Q: What chemical problem does this site pose?

A: The target, a DUF1934 domain-containing protein from an Oscillospiraceae bacterium, presents strands and loops where aromatic and aliphatic side chains lie among polar and acidic ones. A binder has to cover the greasy parts while satisfying the polar groups it takes out of water. Every structure and effect here is computed, with nothing measured in a lab.

Q: The binder is a nanobody, and numbering runs sequentially along each chain.

Target: MSKKEAVISIKGTQFVDEQSDATELSVVGTLKKTDKGFVIEYDDYESVTGGKTVIALGDGALLMTRYGDITTEMYFKEGERSNSEYSTPYGNMTVGIYTVQLAYAEGENAVTVLLEYNIDFNSGFAARNILEISVNIKN

Starting binder: DVQLQASGGGSVQAGGSLRLSCVASQNILGFFPMGWYRQVPGSQRERVALINPFFITYAGSVEGRFTISRDNAKNSIYLQMNNLKPEDSAVYYCRAENKGSYWGQGTQVTVSS

Here is the predicted structure of the unmutated complex.
């Protein structure tokens, strides 16, 4: 199945230190349908790294990979906690993710995703995130 | 034991731009949450922007005008402040979260009408 050019709209709501902030991104990227789901790719031009983001959705799970100065992977499956460890010159950073909700809907030329998760770092940082992703094929 | 050195403040007229820099004394590359906060006398510090490897967020009052960035090779974060308003006048602090919160010295930003 070939990649199709798409408009990708992402609304993010982040709750940190009792302050909620909202962000919006709208970019042209690609949507590829796979046997088990979808792959969404786009460049995140709001990042100084200029990195590519790849979102793979299938089998009730979502894997988000962000390529920048540091490659990160976040795995989401509703009701599950996952932990990742990242080595740095100053020690390991452990990142935990708990997926509160993962839901998606597929149309002929569109995909919508709702993702809510908690993220925590062994540094003591914690946040709650809600992502609303809308992908619309051009043409 | 991270030391943070903030700089780049100054005086500017409304509508102008400034770029703040914060250099960390140790390589705390990419993985550790960092951010910019601001404070006017008599008020609590408020978060202006936050960056970590997974997301960036902004306070609503600055979204679209301010951009946080990170340069891991220079152990630095930046705050590009465009279209400045008098309400943006404050002391700006950088923060790093690395098994505790570390704060830089403030840098004064003054925006005149």
């Amino acid at each position: 199945m070939s990649k199709k050019e798409a408009v990708i709209s992402i609304k993010g709501t982040q709750f940190v230190d009792e302050q909620s902030d909202a962000t919006e991104l709208s970019v042209v990227g690609t949507l590829k349908k796979t046997d088990k789901g979808f792959v969404i790719e786009y460049d995140d031009y709001e990042s100084v790294t200029g990195g590519k983001t790849v979102i793979a959705l299938g089998d009730g799970a979502l894997l988000m990979t962000r390529y920048g100065d540091i490659t990160t992977e976040m795995y989401f499956k509703e009701g599950e906690r996952s932990n990742s460890e990242y080595s740095t010159p100053y020690g390991n950073m452990t990142v935990g993710i708990y997926t509160v909700q993962l839901a998606y809907a597929e149309g002929e030329n569109a995909v919508t995703v709702l993702l809510e998760y908690n993220i925590d770092f062994n540094s003591g940082f914690a946040a709650r995130n809600i992502l609303e992703i809308s992908v619309n094929i051009k043409n | 034991d991270v030391q943070l050195q903030a700089s780049g403040g100054g005086s500017v007229q409304a509508g102008g731009s400034l770029r703040l820099s914060c250099v960390a004394s140790q390589n705390i590359l990419g993985f550790f949450p960092m951010g910019w906060y601001r404070q006017v006398p008599g008020s609590q510090r408020e978060r202006v922007a936050l960056i970590n490897p997974f997301f960036i967020t902004y306070a609503g009052s600055v979204e679209g005008r301010f951009t946080i960035s990170r340069d891991n090779a220079k152990n630095s974060i930046y705050l590009q402040m465009n279209n400045l308003k008098p309400e943006d006048s404050a002391v700006y602090y950088c923060r790093a979260e690395n098994k505790g919160s570390y704060w830089g010295q403030g840098t004064q930003v003054t925006v005149s009408s």

How do they meet?

A: The binder's CDR1 lies against target Tyr90, Met93 and Phe121, and Phe54 in CDR2 sits among mostly hydrophobic strand residues. Binder Arg47, in the framework, forms a salt bridge with target Asp21.

Q: Is predicted binding gained or reduced with I56D, in CDR2?

A: Gained, and this becomes the running best. Binder Ile56 rests against target Ser47, whereas Asp56 hydrogen-bonds to Thr49 and the backbone of Val48 and Thr49. A polar group may suit this arrangement, though binder Phe32, Ile51 and Pro53 also gain contacts.

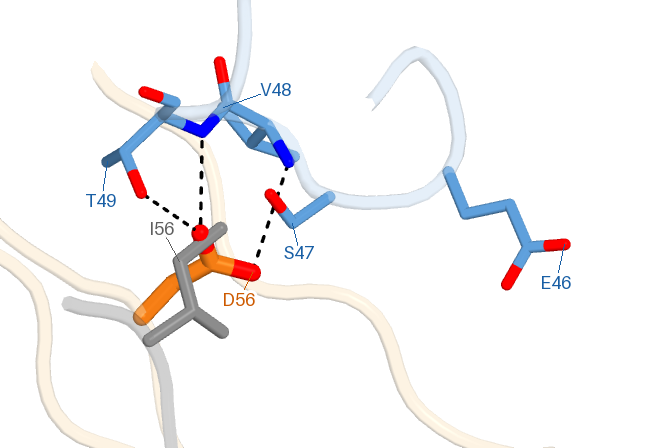
I56D near target Ser47, Val48 and Thr49, with the old side chain gray, the new one orange and target residues blue. These views use one predicted model apiece and draw its polar contacts as dashes; only those that persist from model to model count as bonds in the text.

Q: Is the F32Y variant, in CDR1, predicted to bind more tightly than the running best?

A: No, essentially the same, so Phe32 stays. The phenylalanine contacts target Ser123, while the tyrosine only grazes Asn92 and Asn122. Its hydroxyl seems to find no firm partner.

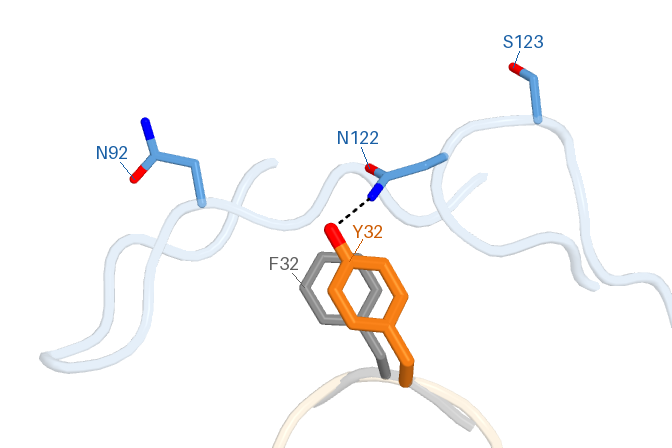
F32Y beside target Asn92, Asn122 and Ser123.

Q: How does combining F32Y with N52S in CDR2 and S101G in CDR3 change predicted affinity?

A: It probably raises it, and all three are carried forward. Binder Tyr32 now lies against target Met93, Phe121 and Ser123 and hydrogen-bonds to Asn122. Binder position 52 gives up target Phe121 and just brushes Thr49, and position 101 has no steady contact before or after. The smaller serine may make room for the tyrosine, but no one substitution can take the credit.

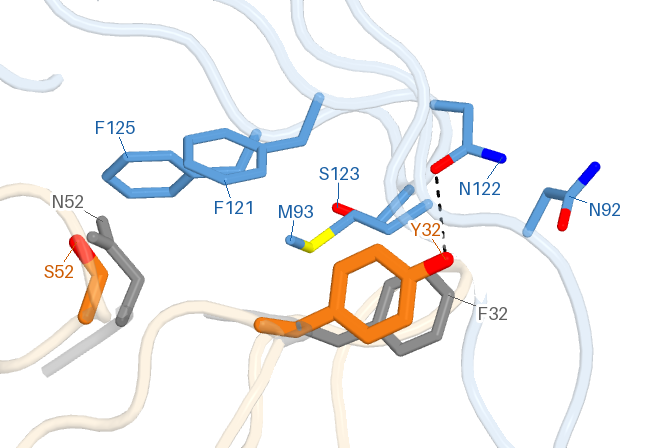
F32Y and N52S near target Met93, Phe121, Asn122 and Ser123.

Q: Would F55Y, in CDR2, help or hurt the modelled interaction?

A: Hurt, badly. Binder Phe55 fits against target Gln14, Phe121 and Phe125. Tyr55 trades that for a hydrogen bond to Asn129, and binder Phe54 loses target Tyr86. Satisfying the hydroxyl may pull the ring from its aromatic neighbours.

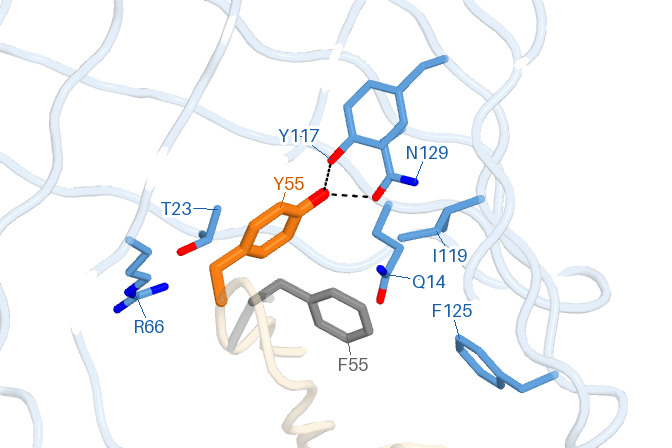
F55Y near target Gln14, Phe125 and Asn129.

Q: With N27F, in CDR1, is binding expected to be gained or reduced?

A: Greatly reduced. Binder Asn27 rests on target Tyr90, which might seem to invite another ring, but the variant has no reliable docked position. That leaves no contacts to explain the loss.

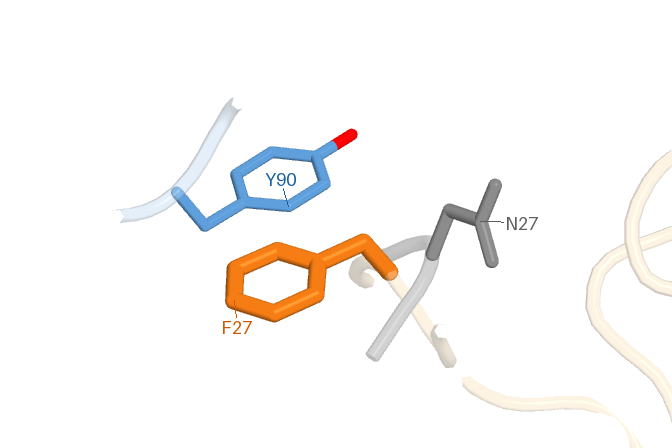
N27F beside target Tyr90, with the variant laid onto the earlier design's pose.

Q: Does N98Y, in CDR3, give tighter predicted binding than the running best?

A: Yes, and it is kept. Binder Asn98 only skims target Ser123, and Tyr98 does little more with Tyr90 and Ser123. Elsewhere, binder Tyr58 and Gly100 gain backbone-to-backbone hydrogen bonds with target Ala22 and Ser123 respectively, and binder Phe54 reaches target Met93. The benefit therefore looks indirect.

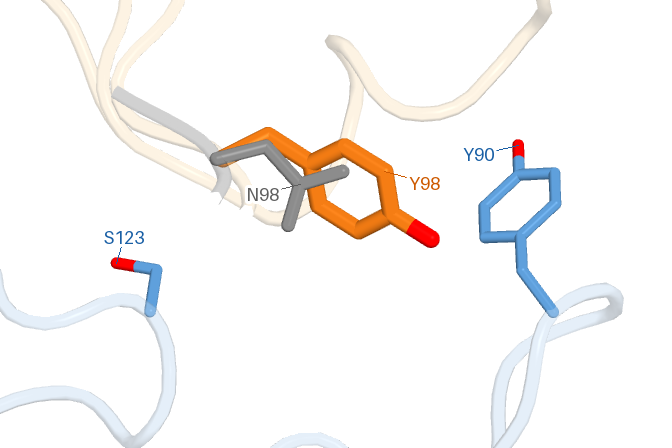
N98Y near target Tyr90 and Ser123.

Q: What does the reversal D56I do to computed affinity?

A: It probably leaves it unchanged, so Asp56 remains. By now that binder residue hydrogen-bonds to target Thr23 through its backbone, and Ile56 makes only glancing contact with Thr23, Ser47 and Val48. The aspartate's earlier advantage apparently depends on the surrounding design.

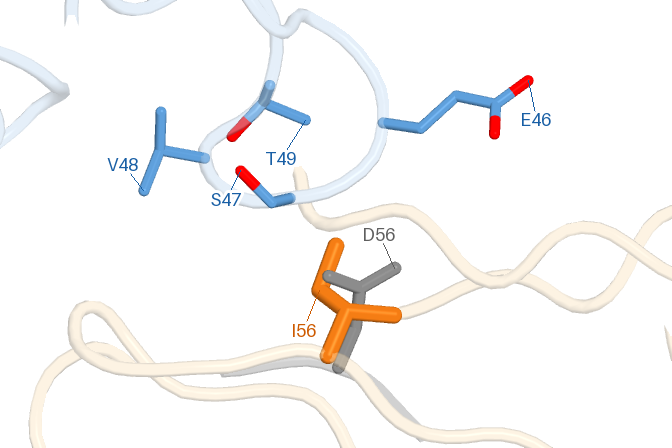
D56I near target Ser47, Val48 and Thr49.

Q: Is F31L, in CDR1, predicted to help or hurt?

A: Hurt. Binder Phe31 spans target Ile70, Thr88, Pro89 and Met93. Leu31 keeps Met93 but shifts toward Tyr90 and Gly91, and binder Ile28 and Tyr32 each lose a contact. A broad ring seems to cover this patch better than a branched chain.

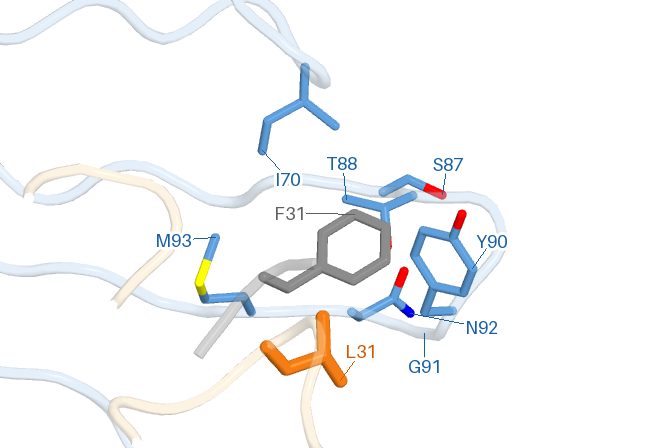
F31L near target Ile70, Thr88, Tyr90 and Met93.

Q: Take G30D in CDR1 with T57F and Y58R in CDR2. Is modelled binding gained or reduced?

A: Sharply reduced. Binder Gly30 hardly meets target Ile70, while Asp30 contacts it and brings a negative charge close to Asp69. Binder Phe57 touches more residues than Thr57 but loses the hydrogen bond to target Gln14. Binder Arg58 exchanges the backbone pairing with target Ala22 for a bond to the backbone of Glu46. Repulsion and lost bonds could both contribute.

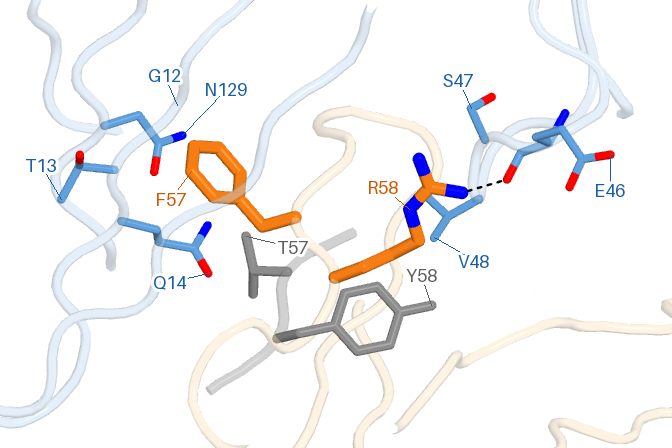
T57F and Y58R near target Gln14, Glu46 and Val48.

Q: Should a variant with I28F and Y32N in CDR1, plus Y98W in CDR3, bind more tightly than the running best?

A: No, it is predicted to bind more weakly. Binder Ile28 leans on target Tyr90, but Phe28 finds no stable partner. Binder Asn32 keeps target Ser123 while losing Met93, Phe121 and the bond to Asn122. Binder Trp98 settles against target Ser123. The thinner CDR1 contact is a plausible cause, though this trial cannot separate the three.

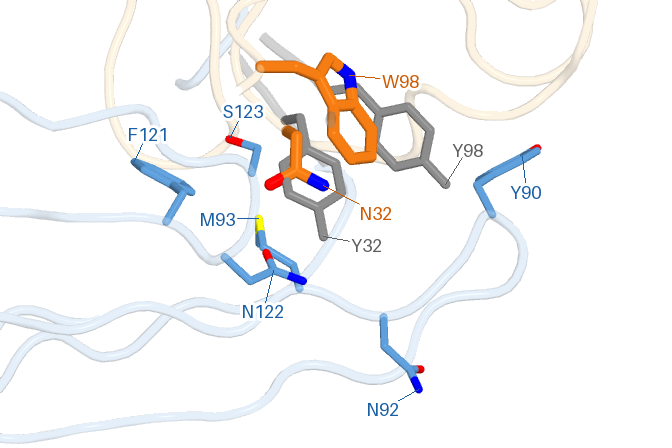
Y32N and Y98W near target Met93, Phe121, Asn122 and Ser123.

Q: How is P53E, in CDR2, expected to change affinity?

A: It probably lowers it a great deal. Both binder residues contact target Ile70, but glutamate puts its charge near Asp69, and binder Tyr58 loses its pairing with target Ala22. Repulsion is a likely reason, and losing proline's rigidity may add to it.

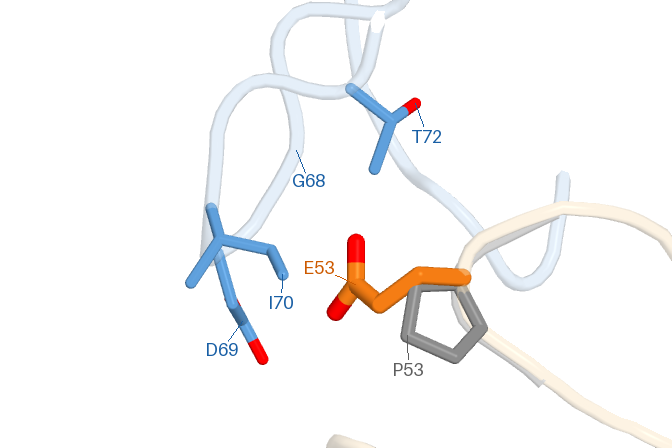
P53E beside target Asp69 and Ile70.

Q: Would G100R, in CDR3, help or hurt predicted binding?

A: Hurt. Binder Gly100 forms a backbone hydrogen bond with target Ser123, and Arg100 holds no lasting contact. Glycine may allow a close approach or backbone shape that arginine cannot.

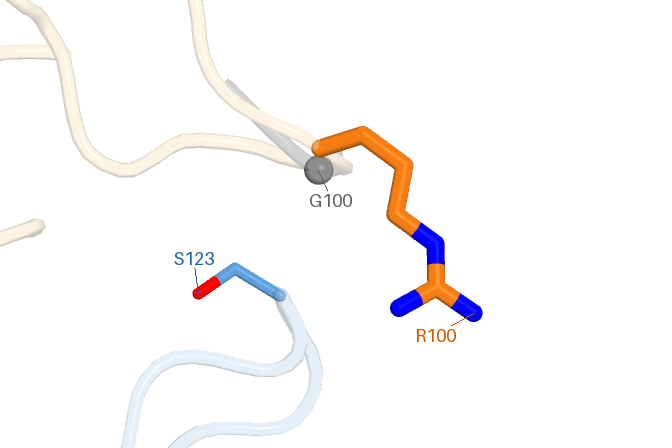
G100R near target Ser123.

Q: Is computed binding gained or reduced by Y32H, T57I and Y58G together?

A: Reduced by a wide margin. Binder His32 keeps only a faint touch on target Met93. Binder Ile57 leaves target Gln14 for Gly12 and Leu131, and binder Gly58 bonds to target Thr23 instead of Ala22. Binder Phe54 and Phe55 also lose contacts. CDR2 seems to slip along the target, but the blame cannot be divided.

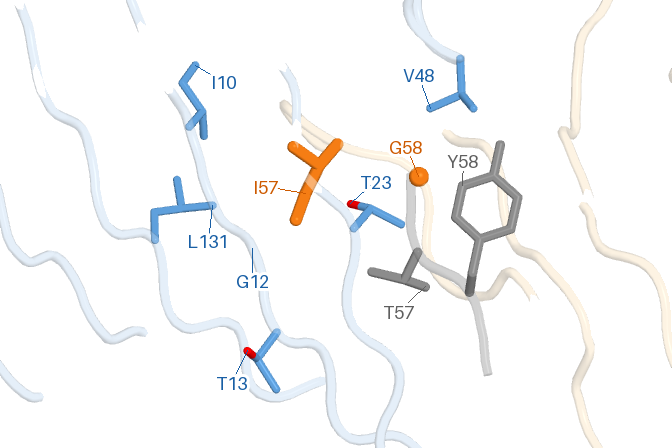
T57I and Y58G near target Gly12, Thr23 and Leu131, with the old binder laid onto the new pose.

Q: Is the F54Y variant modelled as binding more tightly than the running best?

A: No, more weakly. Binder Phe54 nestles among target Thr72, Met74, Tyr86, Met93, Val95, Ile119 and Phe121. Tyr54 keeps all but Met93 and adds a hydrogen bond to Tyr86, while binder Phe55 loses target Phe121. The new bond may not repay burying a hydroxyl in so greasy a pocket.

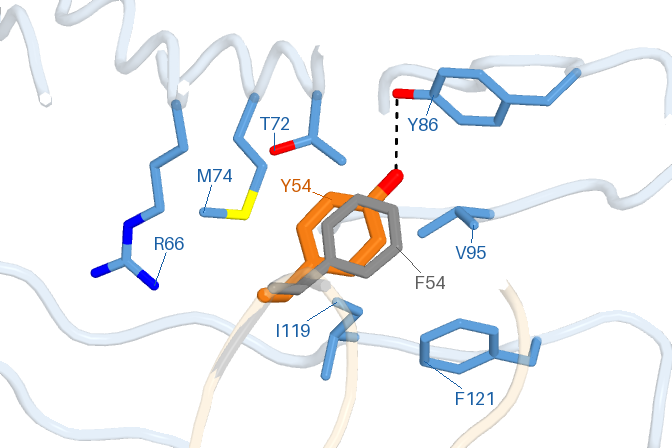
F54Y among target Met74, Tyr86, Val95, Ile119 and Phe121.

Q: How do N27V, L50W and Y58V together change predicted affinity?

A: They probably lower it steeply. Binder Val27 loses Asn27's backbone bond to target Tyr90. Binder Trp50, in CDR2, keeps Leu50's contact with target Phe125 and adds Gln14, while binder Val58 loses target Ala22 and only grazes Asp21. The binder also shifts position, perhaps to accommodate the tryptophan, though no substitution is isolated.

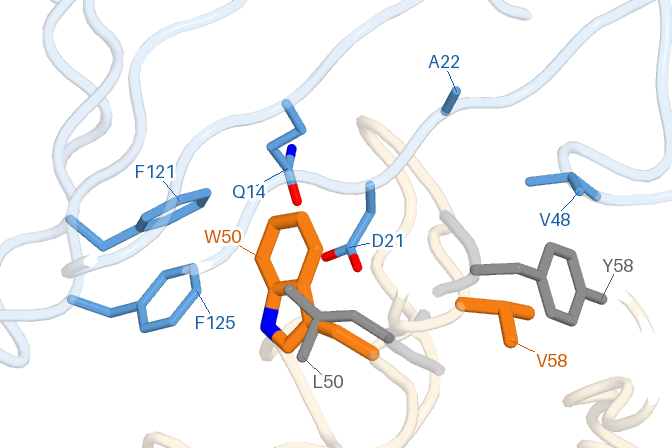
L50W and Y58V near target Gln14, Asp21, Ala22 and Phe125.

Q: Would F31G be expected to help or hurt?

A: Hurt. Without its ring, binder position 31 leaves target Ile70, Thr88 and Pro89 and only brushes Met93 and Phe121. As with leucine, poorer coverage of this patch is the likely cost.

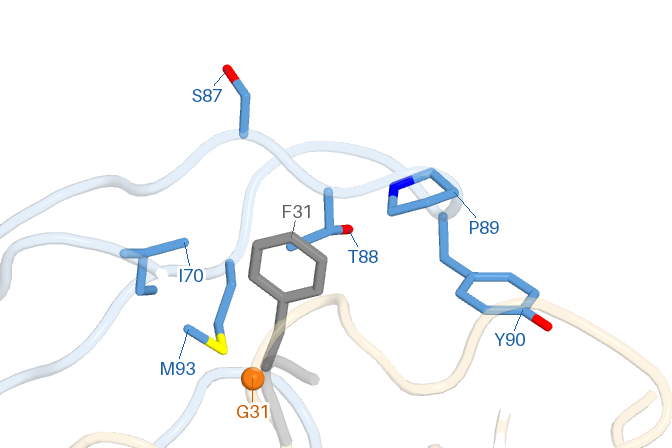
F31G near target Ile70, Thr88, Pro89 and Met93.

Q: Which design comes out best overall?

A: The one carrying F32Y, N52S, I56D, N98Y and S101G. It is predicted to bind far better than the start, and its interface is modelled with confidence.

Final binder: DVQLQASGGGSVQAGGSLRLSCVASQNILGFYPMGWYRQVPGSQRERVALISPFFDTYAGSVEGRFTISRDNAKNSIYLQMNNLKPEDSAVYYCRAEYKGGYWGQGTQVTVSS

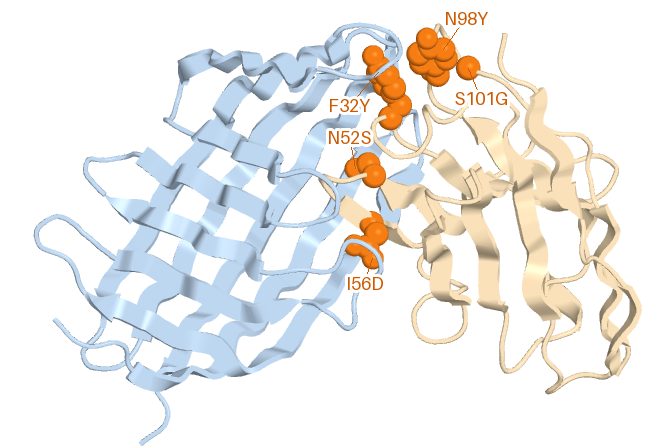
The final complex, with the target pale blue, the binder pale orange and side chains that differ from the start as orange spheres.

Q: What does this target want from a binder?

A: The predictions favor an aromatic core: binder Phe54 in the pocket lined by target Met74, Val95 and Ile119, Phe55 against target Phe121 and Phe125, and Phe31 across target Ile70 and Pro89. Binder Tyr32 bonds to target Asn122 and is favored in company with Ser52 and Gly101. Tyr98 appears to help indirectly, and position 56 ultimately accepts aspartate or isoleucine.

Around that core, the favored design keeps hydrogen bonds from binder Asn27 to target Tyr90, Thr57 to Gln14, Tyr58 to Ala22 and Gly100 to Ser123. Binder Arg47 retains its salt bridge to target Asp21, though no trial varies it.

The predictions argue against adding hydroxyls at binder positions 54 and 55, shrinking Phe31, putting phenylalanine at 27 or arginine at 100, and placing acidic side chains near target Asp69.